Our target is a DUF5678 domain-containing protein from Cytophagales bacteria, and this sequence may be just one domain of it. The site combines strand, helix and loop, and the binder is an antibody Fv, with chains VH and VL. Every structure and every change in binding here comes from a computational model, with nothing measured.

Here is the target: MNTLTIDQIKAQYPDEWVLVGNPSLSGATVLGGIVIDHSKDKREIAYRQPNWRAQFQSAITVFTGDKPKNRKFWL

And here is the starting binder: VH: QVQLVQSGAEVKKPGSSVKVSCKASGGSVSNLDIIWVRQAPGQGLEWMGRIVDSLDYYNYAQKFQGRVTITADKSTTTAYMELSSLRSEDTAVYYCARLVDYDDDTRLEDWGQGTLVTVSS VL: DIQMTQSPSTLSASVGDRVTITCRASQSISNNLAWYQQKPGKAPKLLIYKASSLQSGVPSRFSGSGSGTEFTLTISSLQPDDFATYYCQQGNWRTFTFGQGTKLEIK

The two are predicted to dock like this:
């Protein structure tokens, strides 16, 4: 698996939730990492990737599209 | 002032699992940025892992990767730490601590009271 | 992985003494260092954050200094309440590491 920048992730998976393993962070800002999974539906990622902890020390889930109007999309 | 209240002491057999809770209350508890630390008898402090619930971010110490799972329930403002495949060396007091600002990892201002987990035959 | 080494491991001192505890990082951590006090059976208590910032409610006799790889905690005049174990902690966006601790005992 190759490490991608956040711009590369956004280009490959536009308007999706992306589970990023061993992410590079600057404060709360994701700079990049390894794409573990991606989906239009965040809950599908959790269902498909119950054991990501076996391979990755850290992970973050990010949305690559525009900020949602309703905060519930971030839950 | 945020208060962290942990679940009570537990006695476990080797090979089992333990799940310790850490309920945050008081102040403006809108974010759960929680780390877990343990302390074996007569030993120092050892970091286990972190959750930043608002970011859906998890980070585990390499020593515990694969055995520890940290989760949070925002509706109850409670974080959980589950340690599996327990061994006698896992006998320790387990603490949760809260970061006031997730951009300042040197400010563990709020600590739970600790949970003694004893692993014995 | 960043390692934190404290010295001394144990320090004997008298009430009124000036005490200095040092913490060395295996690589530069800028000012991302905290100091904690822990008494037996109690959770750690934050004293200093960001190397030199005094936590609210902590007596002014406690001070922190340093940056990069070497840091110090100073207690200018020991009080009976100060006999405890002290830990340094580095924190960056990825990991947390504690020093092994310095036990401050009454002489």
């Amino acid at each position: 698996m190759n490490t991608l920048t956040i711009d590369q992730i956004k280009a490959q998976y536009p308007d999706e939730w992306v589970l990023v393993g061993n992410p590079s962070l600057s404060g709360a800002t994701v700079l990049g990492g390894i794409v573990i999974d991606h989906s239009k539906d965040k809950r599908e990622i959790a269902y498909r990737q119950p054991n990501w902890r076996a391979q990755f020390q850290s992970a973050i889930t990010v949305f690559t599209g525009d900020k949602p109007k309703n905060r519930k999309f971030w839950l | 002032q945020v208060q962290l209240v942990q679940s009570g002491a537990e006695v476990k057999k080797p090979g089992s699992s333990v799940k310790v809770s850490c309920k945050a209350s008081g102040g403006s508890v809108s974010n759960l940025d929680i780390i877990w630390v343990r302390q074996a008898p007569g030993q120092g402090l050892e970091w286990m892992g972190r959750i930043v619930d608002s970011l859906d971010y998890y980070n585990y110490a390499q020593k515990f990767q694969g055995r520890v799972t940290i989760t949070a329930d925002k509706s109850t403002t409670t974080a959980y730490m589950e340690l599996s495949s327990l061994r006698s060396e896992d006998t320790a007091v387990y603490y949760c601590a809260r970061l006031v600002d997730y951009d300042d990892d040197t400010r563990l201002e709020d600590w739970g009271q600790g949970t003694l987990v004893t692993v014995s035959s | 992985d960043i390692q934190m080494t404290q010295s001394p491991s144990t320090l004997s001192a008298s009430v009124g003494d000036r005490v200095t505890i040092t913490c060395r990082a295996s690589q530069s951590i800028s000012n991302n260092l905290a100091w904690y006090q822990q008494k037996p059976g109690k959770a750690p208590k934050l004293l200093i954050y960001k190397a030199s910032s005094l936590q609210s409610g902590v007596p002014s006799r406690f001070s922190g200094s340093g940056s990069g790889t070497e840091f110090t905690l100073t207690i200018s005049s020991l009080q009976p309440d100060d006999f405890a174990t002290y830990y340094c902690q580095q924190g960056n966006w990825r990991t947390f590491t504690f020093g092994q601790g310095t036990k401050l005992e009454i002489k």

Numbering runs sequentially along each chain, without an antibody scheme. At the start, CDR-H2 and the adjoining framework lie along the target's strand at S58 to T61, reaching K42, W52 and R53 in its helices, while VL W93 rests on target L25. Each step is made on, and compared with, the best design so far, which we call the template.

## Step 1: VL S30G

We flag VL S30G as probably indistinguishable from the template in predicted binding. Neither the serine nor the glycine at this CDR-L1 position keeps in contact with the target, so losing the hydroxyl seems to cost little. The template stays.

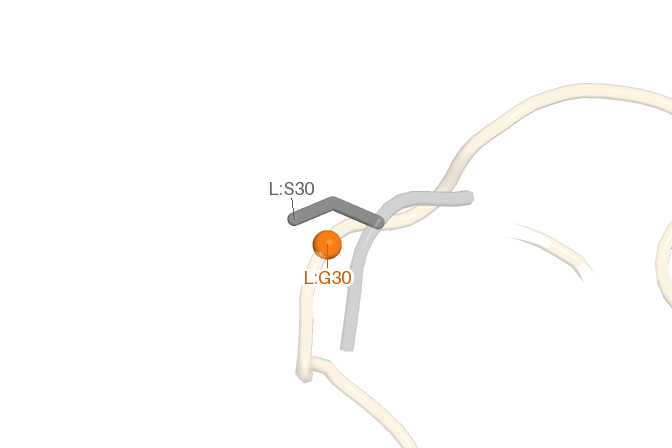
VL S30G has no target residue close enough to draw; in the close-ups, old side chains are gray, new ones orange and target residues blue. Each close-up shows one of several predicted models, with close polar atoms joined by dashes; some don't hold up in repeat predictions, and the text doesn't count them.

## Step 2: VH Y58S

In our computational screen, VH Y58S is predicted to weaken binding greatly. This CDR-H2 tyrosine lies against target W52, and its backbone hydrogen-bonds to the backbone of target A59. The serine variant cannot be placed reliably. Serine could still make that backbone bond, so the loss of the large aromatic ring is the likelier cause.

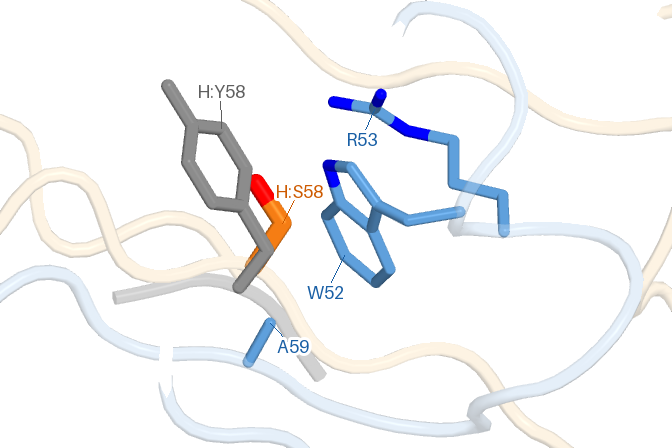
VH Y58S, laid onto the earlier pose, with target W52, R53 and A59.

## Step 3: VH L55F

The predicted effect of VH L55F is weaker binding. The leucine, also in CDR-H2, only grazes target I60 and T61. With phenylalanine the binder's position becomes uncertain, and we may guess that a rigid ring fits this edge of the site poorly.

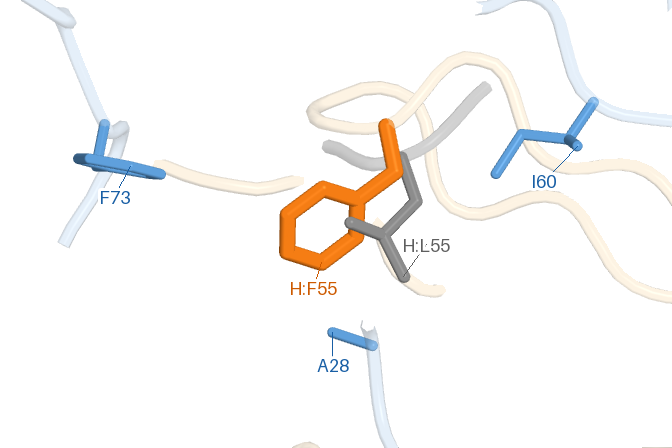
VH L55F with target A28, I60 and F73.

## Step 4: VH L55Y + VH Y58P

Put simply, VH L55Y + VH Y58P is expected to make the binder stick far less tightly. No dependable binding mode emerges. Proline removes the ring that meets target W52 and has no backbone NH to offer a neighbouring strand, while position 55 again receives an aromatic. Either could hurt, and this step cannot separate them.

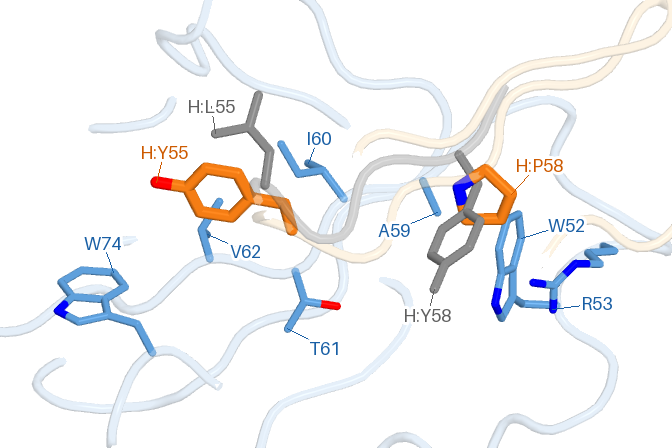
VH L55Y + VH Y58P, laid onto the earlier pose, with target W52, R53, A59 to V62 and W74.

## Step 5: VH Y58N

VH Y58N is modelled as a far looser binder than the template. Its new contacts are too uncertain to read. Asparagine is polar, like tyrosine's hydroxyl, but presumably cannot replace the broad face that the ring presents to target W52.

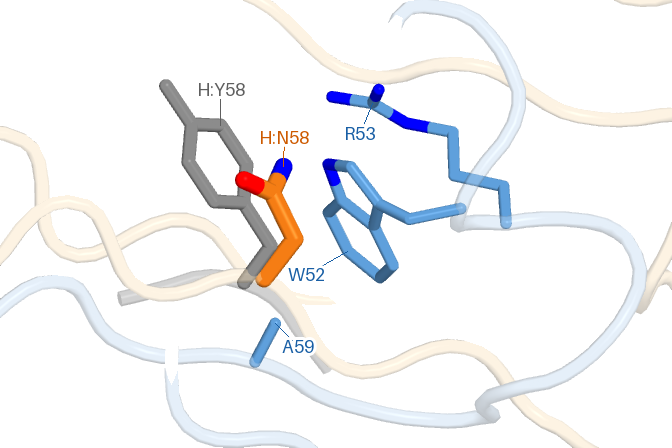
VH Y58N, laid onto the earlier pose, with target W52, R53 and A59.

## Step 6: VL S30G + VL R94K

Our screen predicts that VL S30G + VL R94K weakens binding severely. The CDR-L3 arginine just brushes target P23 and S24, and the variant finds no trustworthy placement. Since S30G alone changed little, suspicion falls on R94K or on the pairing. Lysine keeps the charge, and such faint contacts do not explain so large a loss.

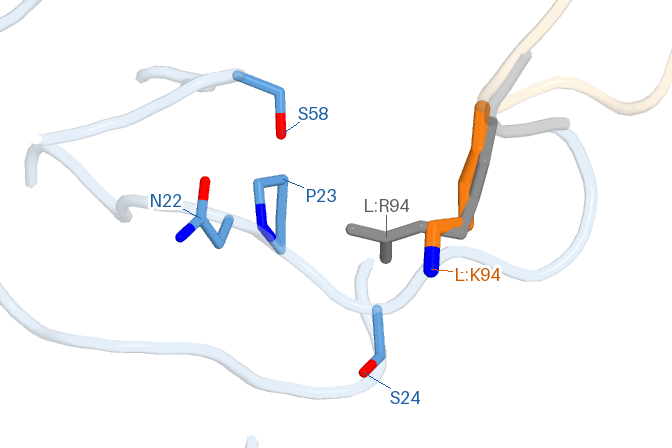
VL R94K, laid onto the earlier pose, with target N22, P23, S24 and S58.

## Step 7: VH N59H + VL R94N

With VH N59H + VL R94N, binding is expected to get weaker. VH N59, in CDR-H2, sits against target S58, where histidine asks for more room. VL R94N shortens and neutralises the side chain near target P23 and S24. The resulting complex is uncertain, and we cannot assign the loss to either mutation.

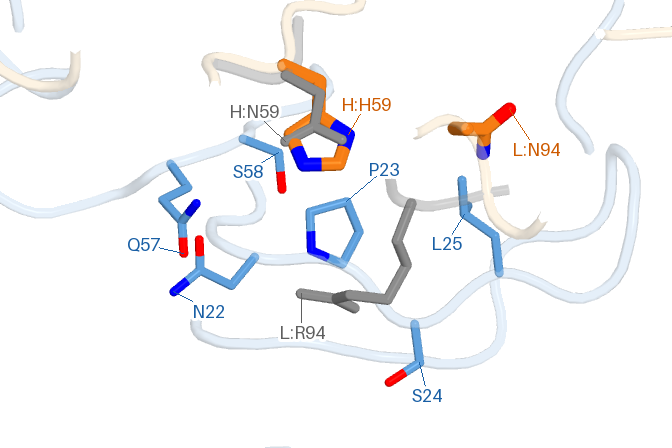
VH N59H + VL R94N with target N22 to L25, Q57 and S58.

## Step 8: VH Y57G + VH N59I

In plain terms, VH Y57G + VH N59I is predicted to loosen the binder's hold drastically. VH Y57 covers the hydrophobic target residues L25 and I60, and glycine leaves nothing to cover them. Isoleucine meanwhile puts a branched, nonpolar group where asparagine met target S58. Both are plausible costs, but no clear pose emerges and neither is tested alone.

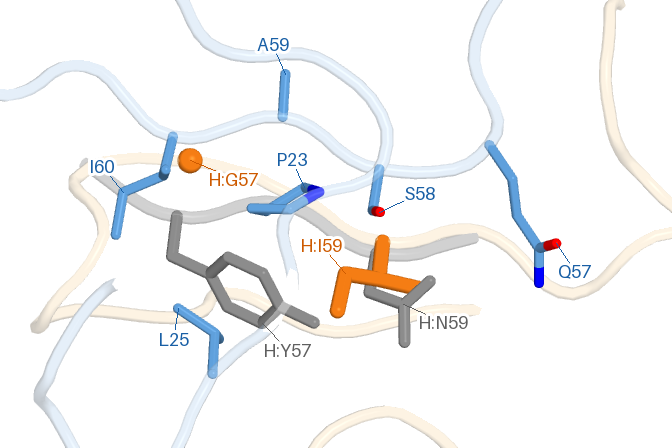
VH Y57G + VH N59I, laid onto the earlier pose, with target P23, L25 and Q57 to I60.

## Step 9: VH Y58D

Our predictions flag VH Y58D as probably much looser than the template, again without a reliable placement. One might hope that aspartate would pair with nearby target R53, but nothing suggests that its charge makes up for the ring lost from target W52.

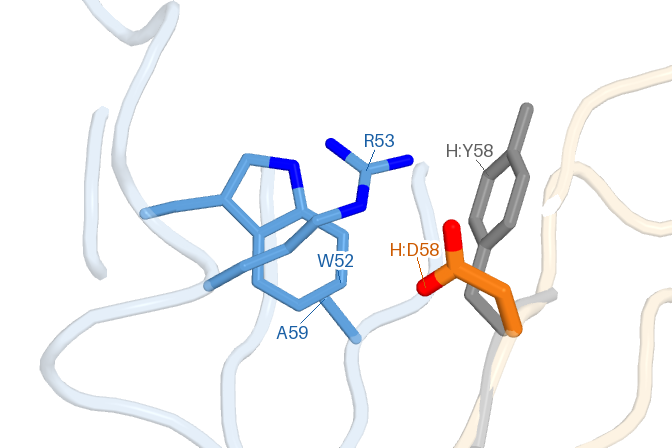
VH Y58D, laid onto the earlier pose, with target W52, R53 and A59.

## Step 10: VH L55Y

In the screen, VH L55Y on its own is predicted to weaken binding. Leucine's light touch on target I60 and T61 gives way to an uncertain pose, as with phenylalanine, which suggests that the ring is the trouble. The loss is smaller than in step 4, so the proline probably added harm there.

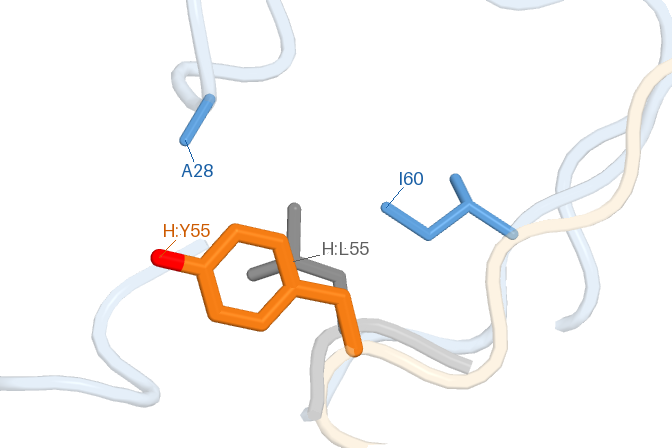
VH L55Y with target A28 and I60.

## Step 11: VH D56G

The computed result of VH D56G is weaker binding. This CDR-H2 aspartate forms a salt bridge with target K42, and both hydrogen-bonds to and leans on target T61. Glycine can offer neither the charge nor the side-chain bond, and it makes the loop more flexible, which may explain why the binder no longer settles convincingly.

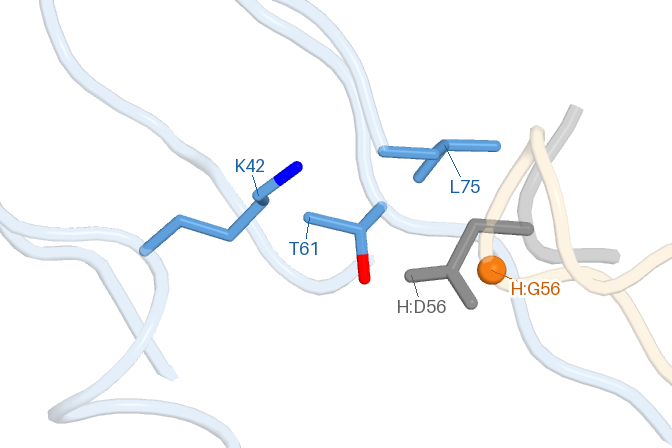
VH D56G with target K42, T61 and L75.

## Step 12: VL F96V

Put simply, VL F96V is predicted to make the binder stick far more tightly. Yet neither residue at this CDR-L3 position has a lasting contact with the target. The new contacts appear on the other chain, where VH Y57 now meets target S58 and the framework residue VH Y60 meets target W52. Perhaps the smaller side chain lets the binder seat itself better, though that is inference. This design becomes the template.

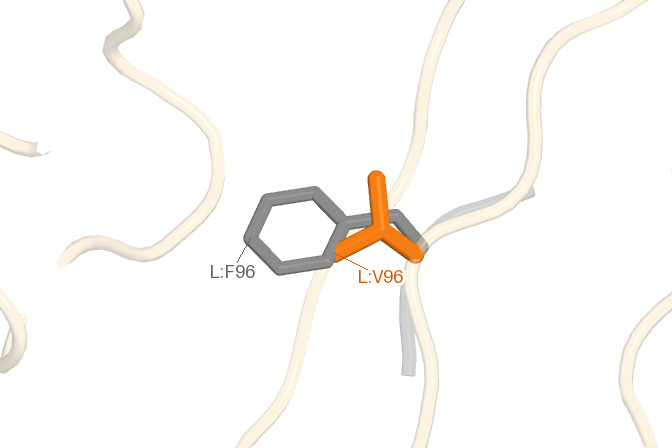
VL F96V, with no target residue close enough to draw.

## Step 13: VH Y102D + VL W93N

The model flags VH Y102D + VL W93N as probably looser than the new template. VH Y102, in CDR-H3, rests on target A28, and VL W93, in CDR-L3, on target L25. Their smaller, polar replacements both lose touch. VL R94 now reaches target L25, apparently without making up the difference. We cannot tell how much of the loss belongs to each mutation.

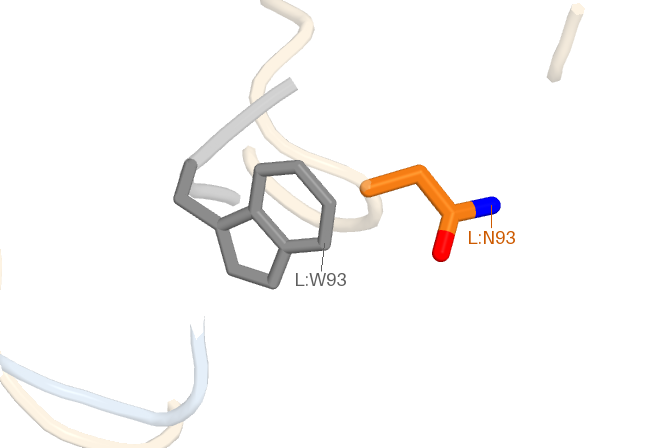
VL W93N, with the old binder laid onto the new pose and no target residue close enough to draw.

## Step 14: VH Y58S

On this template too, our screen predicts that VH Y58S weakens binding greatly. The tyrosine still has its contact with target W52 and its backbone bond to target A59, and without it the pose is again uncertain. The gain from VL F96V does not appear to relieve the need for that ring.

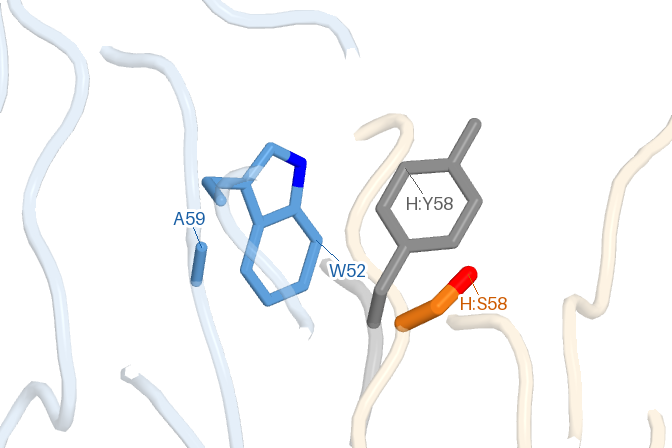
VH Y58S, laid onto the earlier pose, with target W52 and A59.

## Step 15: VH Y102A + VH D105N

The predicted effect of VH Y102A + VH D105N is stronger binding. Alanine gives up the tyrosine's contact with target A28, and position 105 stays clear of the target as either aspartate or asparagine. The contacts therefore do not explain the gain. Less bulk or less negative charge in CDR-H3 might help, but neither mutation is isolated. Both join VL F96V in the template.

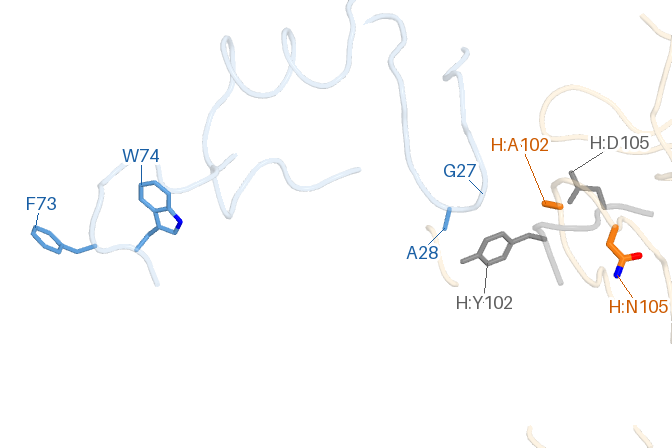
VH Y102A + VH D105N with target G27, A28, F73 and W74.

## Step 16: VH L55I

Put simply, VH L55I is expected to leave the binder sticking about as before. In this template leucine lies against target A28, while isoleucine turns to target I60. It looks like an even trade of hydrophobic contacts between side chains of the same size. We keep leucine.

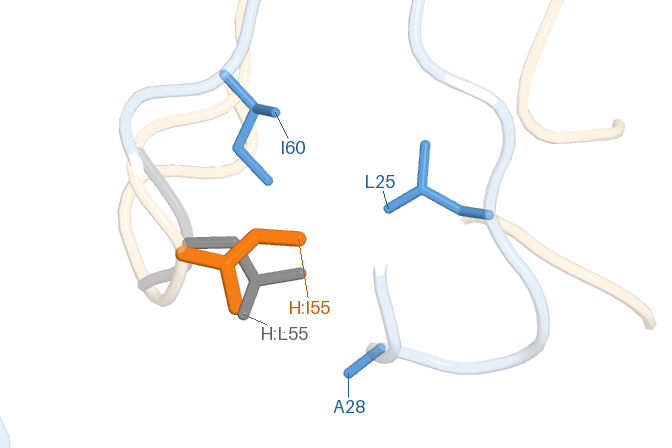
VH L55I with target L25, A28 and I60.

## Step 17: VH Y58L

Our predictions flag VH Y58L as probably far looser than the template. Leucine preserves both the contact with target W52 and the backbone bond to target A59. In the framework, VH Y60 loses its hydrogen bond to target R53, and VH T69 gains one. So merely touching the tryptophan seems insufficient: tyrosine's size and flat shape may fit it better and help position the neighbours. The template stays.

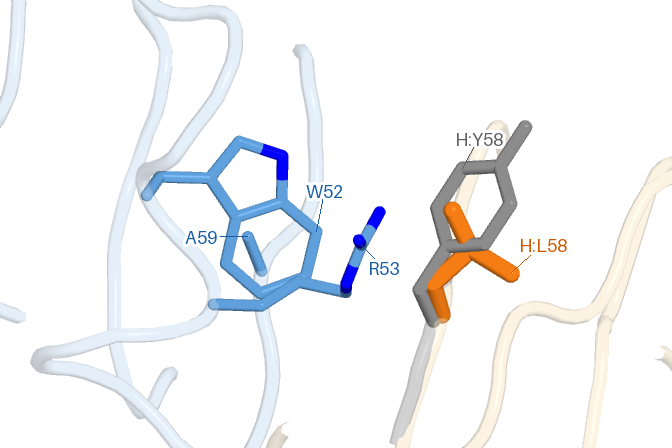
VH Y58L with target W52, R53 and A59.

## The final design and the target's preferences

The best design comes from step 15 and carries VH Y102A + VH D105N + VL F96V. It is predicted to bind far more strongly than the starting binder, with a confidently modelled interface.

Here is its sequence: VH: QVQLVQSGAEVKKPGSSVKVSCKASGGSVSNLDIIWVRQAPGQGLEWMGRIVDSLDYYNYAQKFQGRVTITADKSTTTAYMELSSLRSEDTAVYYCARLVDADDNTRLEDWGQGTLVTVSS VL: DIQMTQSPSTLSASVGDRVTITCRASQSISNNLAWYQQKPGKAPKLLIYKASSLQSGVPSRFSGSGSGTEFTLTISSLQPDDFATYYCQQGNWRTVTFGQGTKLEIK

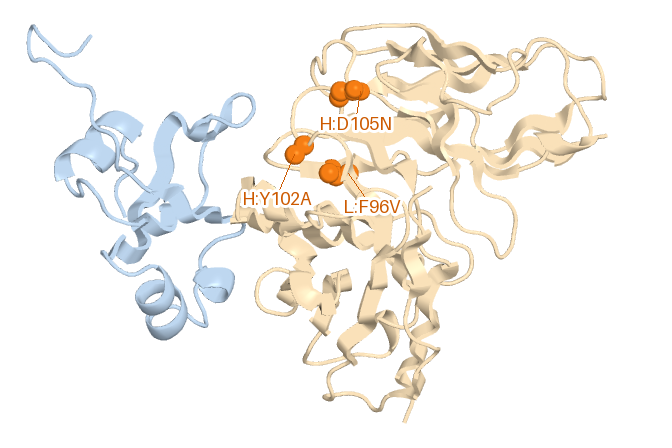
The final complex, with the target pale blue, the binder pale orange and the side chains that differ from the start as orange spheres.

So what does this target want? The predictions favor keeping VH D56 through Y60 along its strand, with backbone bonds to target A59 and Q57. The clearest preference is tyrosine at VH 58, against target W52. Every design with serine, asparagine, aspartate, leucine or proline there fares far worse, although no other aromatic is tried. The predictions also favor an acid at VH 56, facing target K42 and T61, and a medium-sized aliphatic residue at VH 55, where aromatic rings are best avoided.

The modelled interface further rests on VH Y57 over target P23, L25, S58 and I60, and on VH N59 beside target S58. VL W93 covers target L25 and G27, and it and VH D103 each hydrogen-bond to the G27 backbone. The framework contributes too, with VH Y60 at target W52 and R53, VH T69 at R53, and VH Q62 and Q65 at Q57. These positions, like VL R94, are changed only in pairs or not at all, so the case for keeping them is more tentative.

Finally, the predicted gains come from residues that end up off the target's surface: valine at VL 96, and alanine with asparagine at VH 102 and 105. The predictions favor preserving the aromatic and charged contacts around CDR-H2 while adjusting these supporting positions in the CDR3 loops.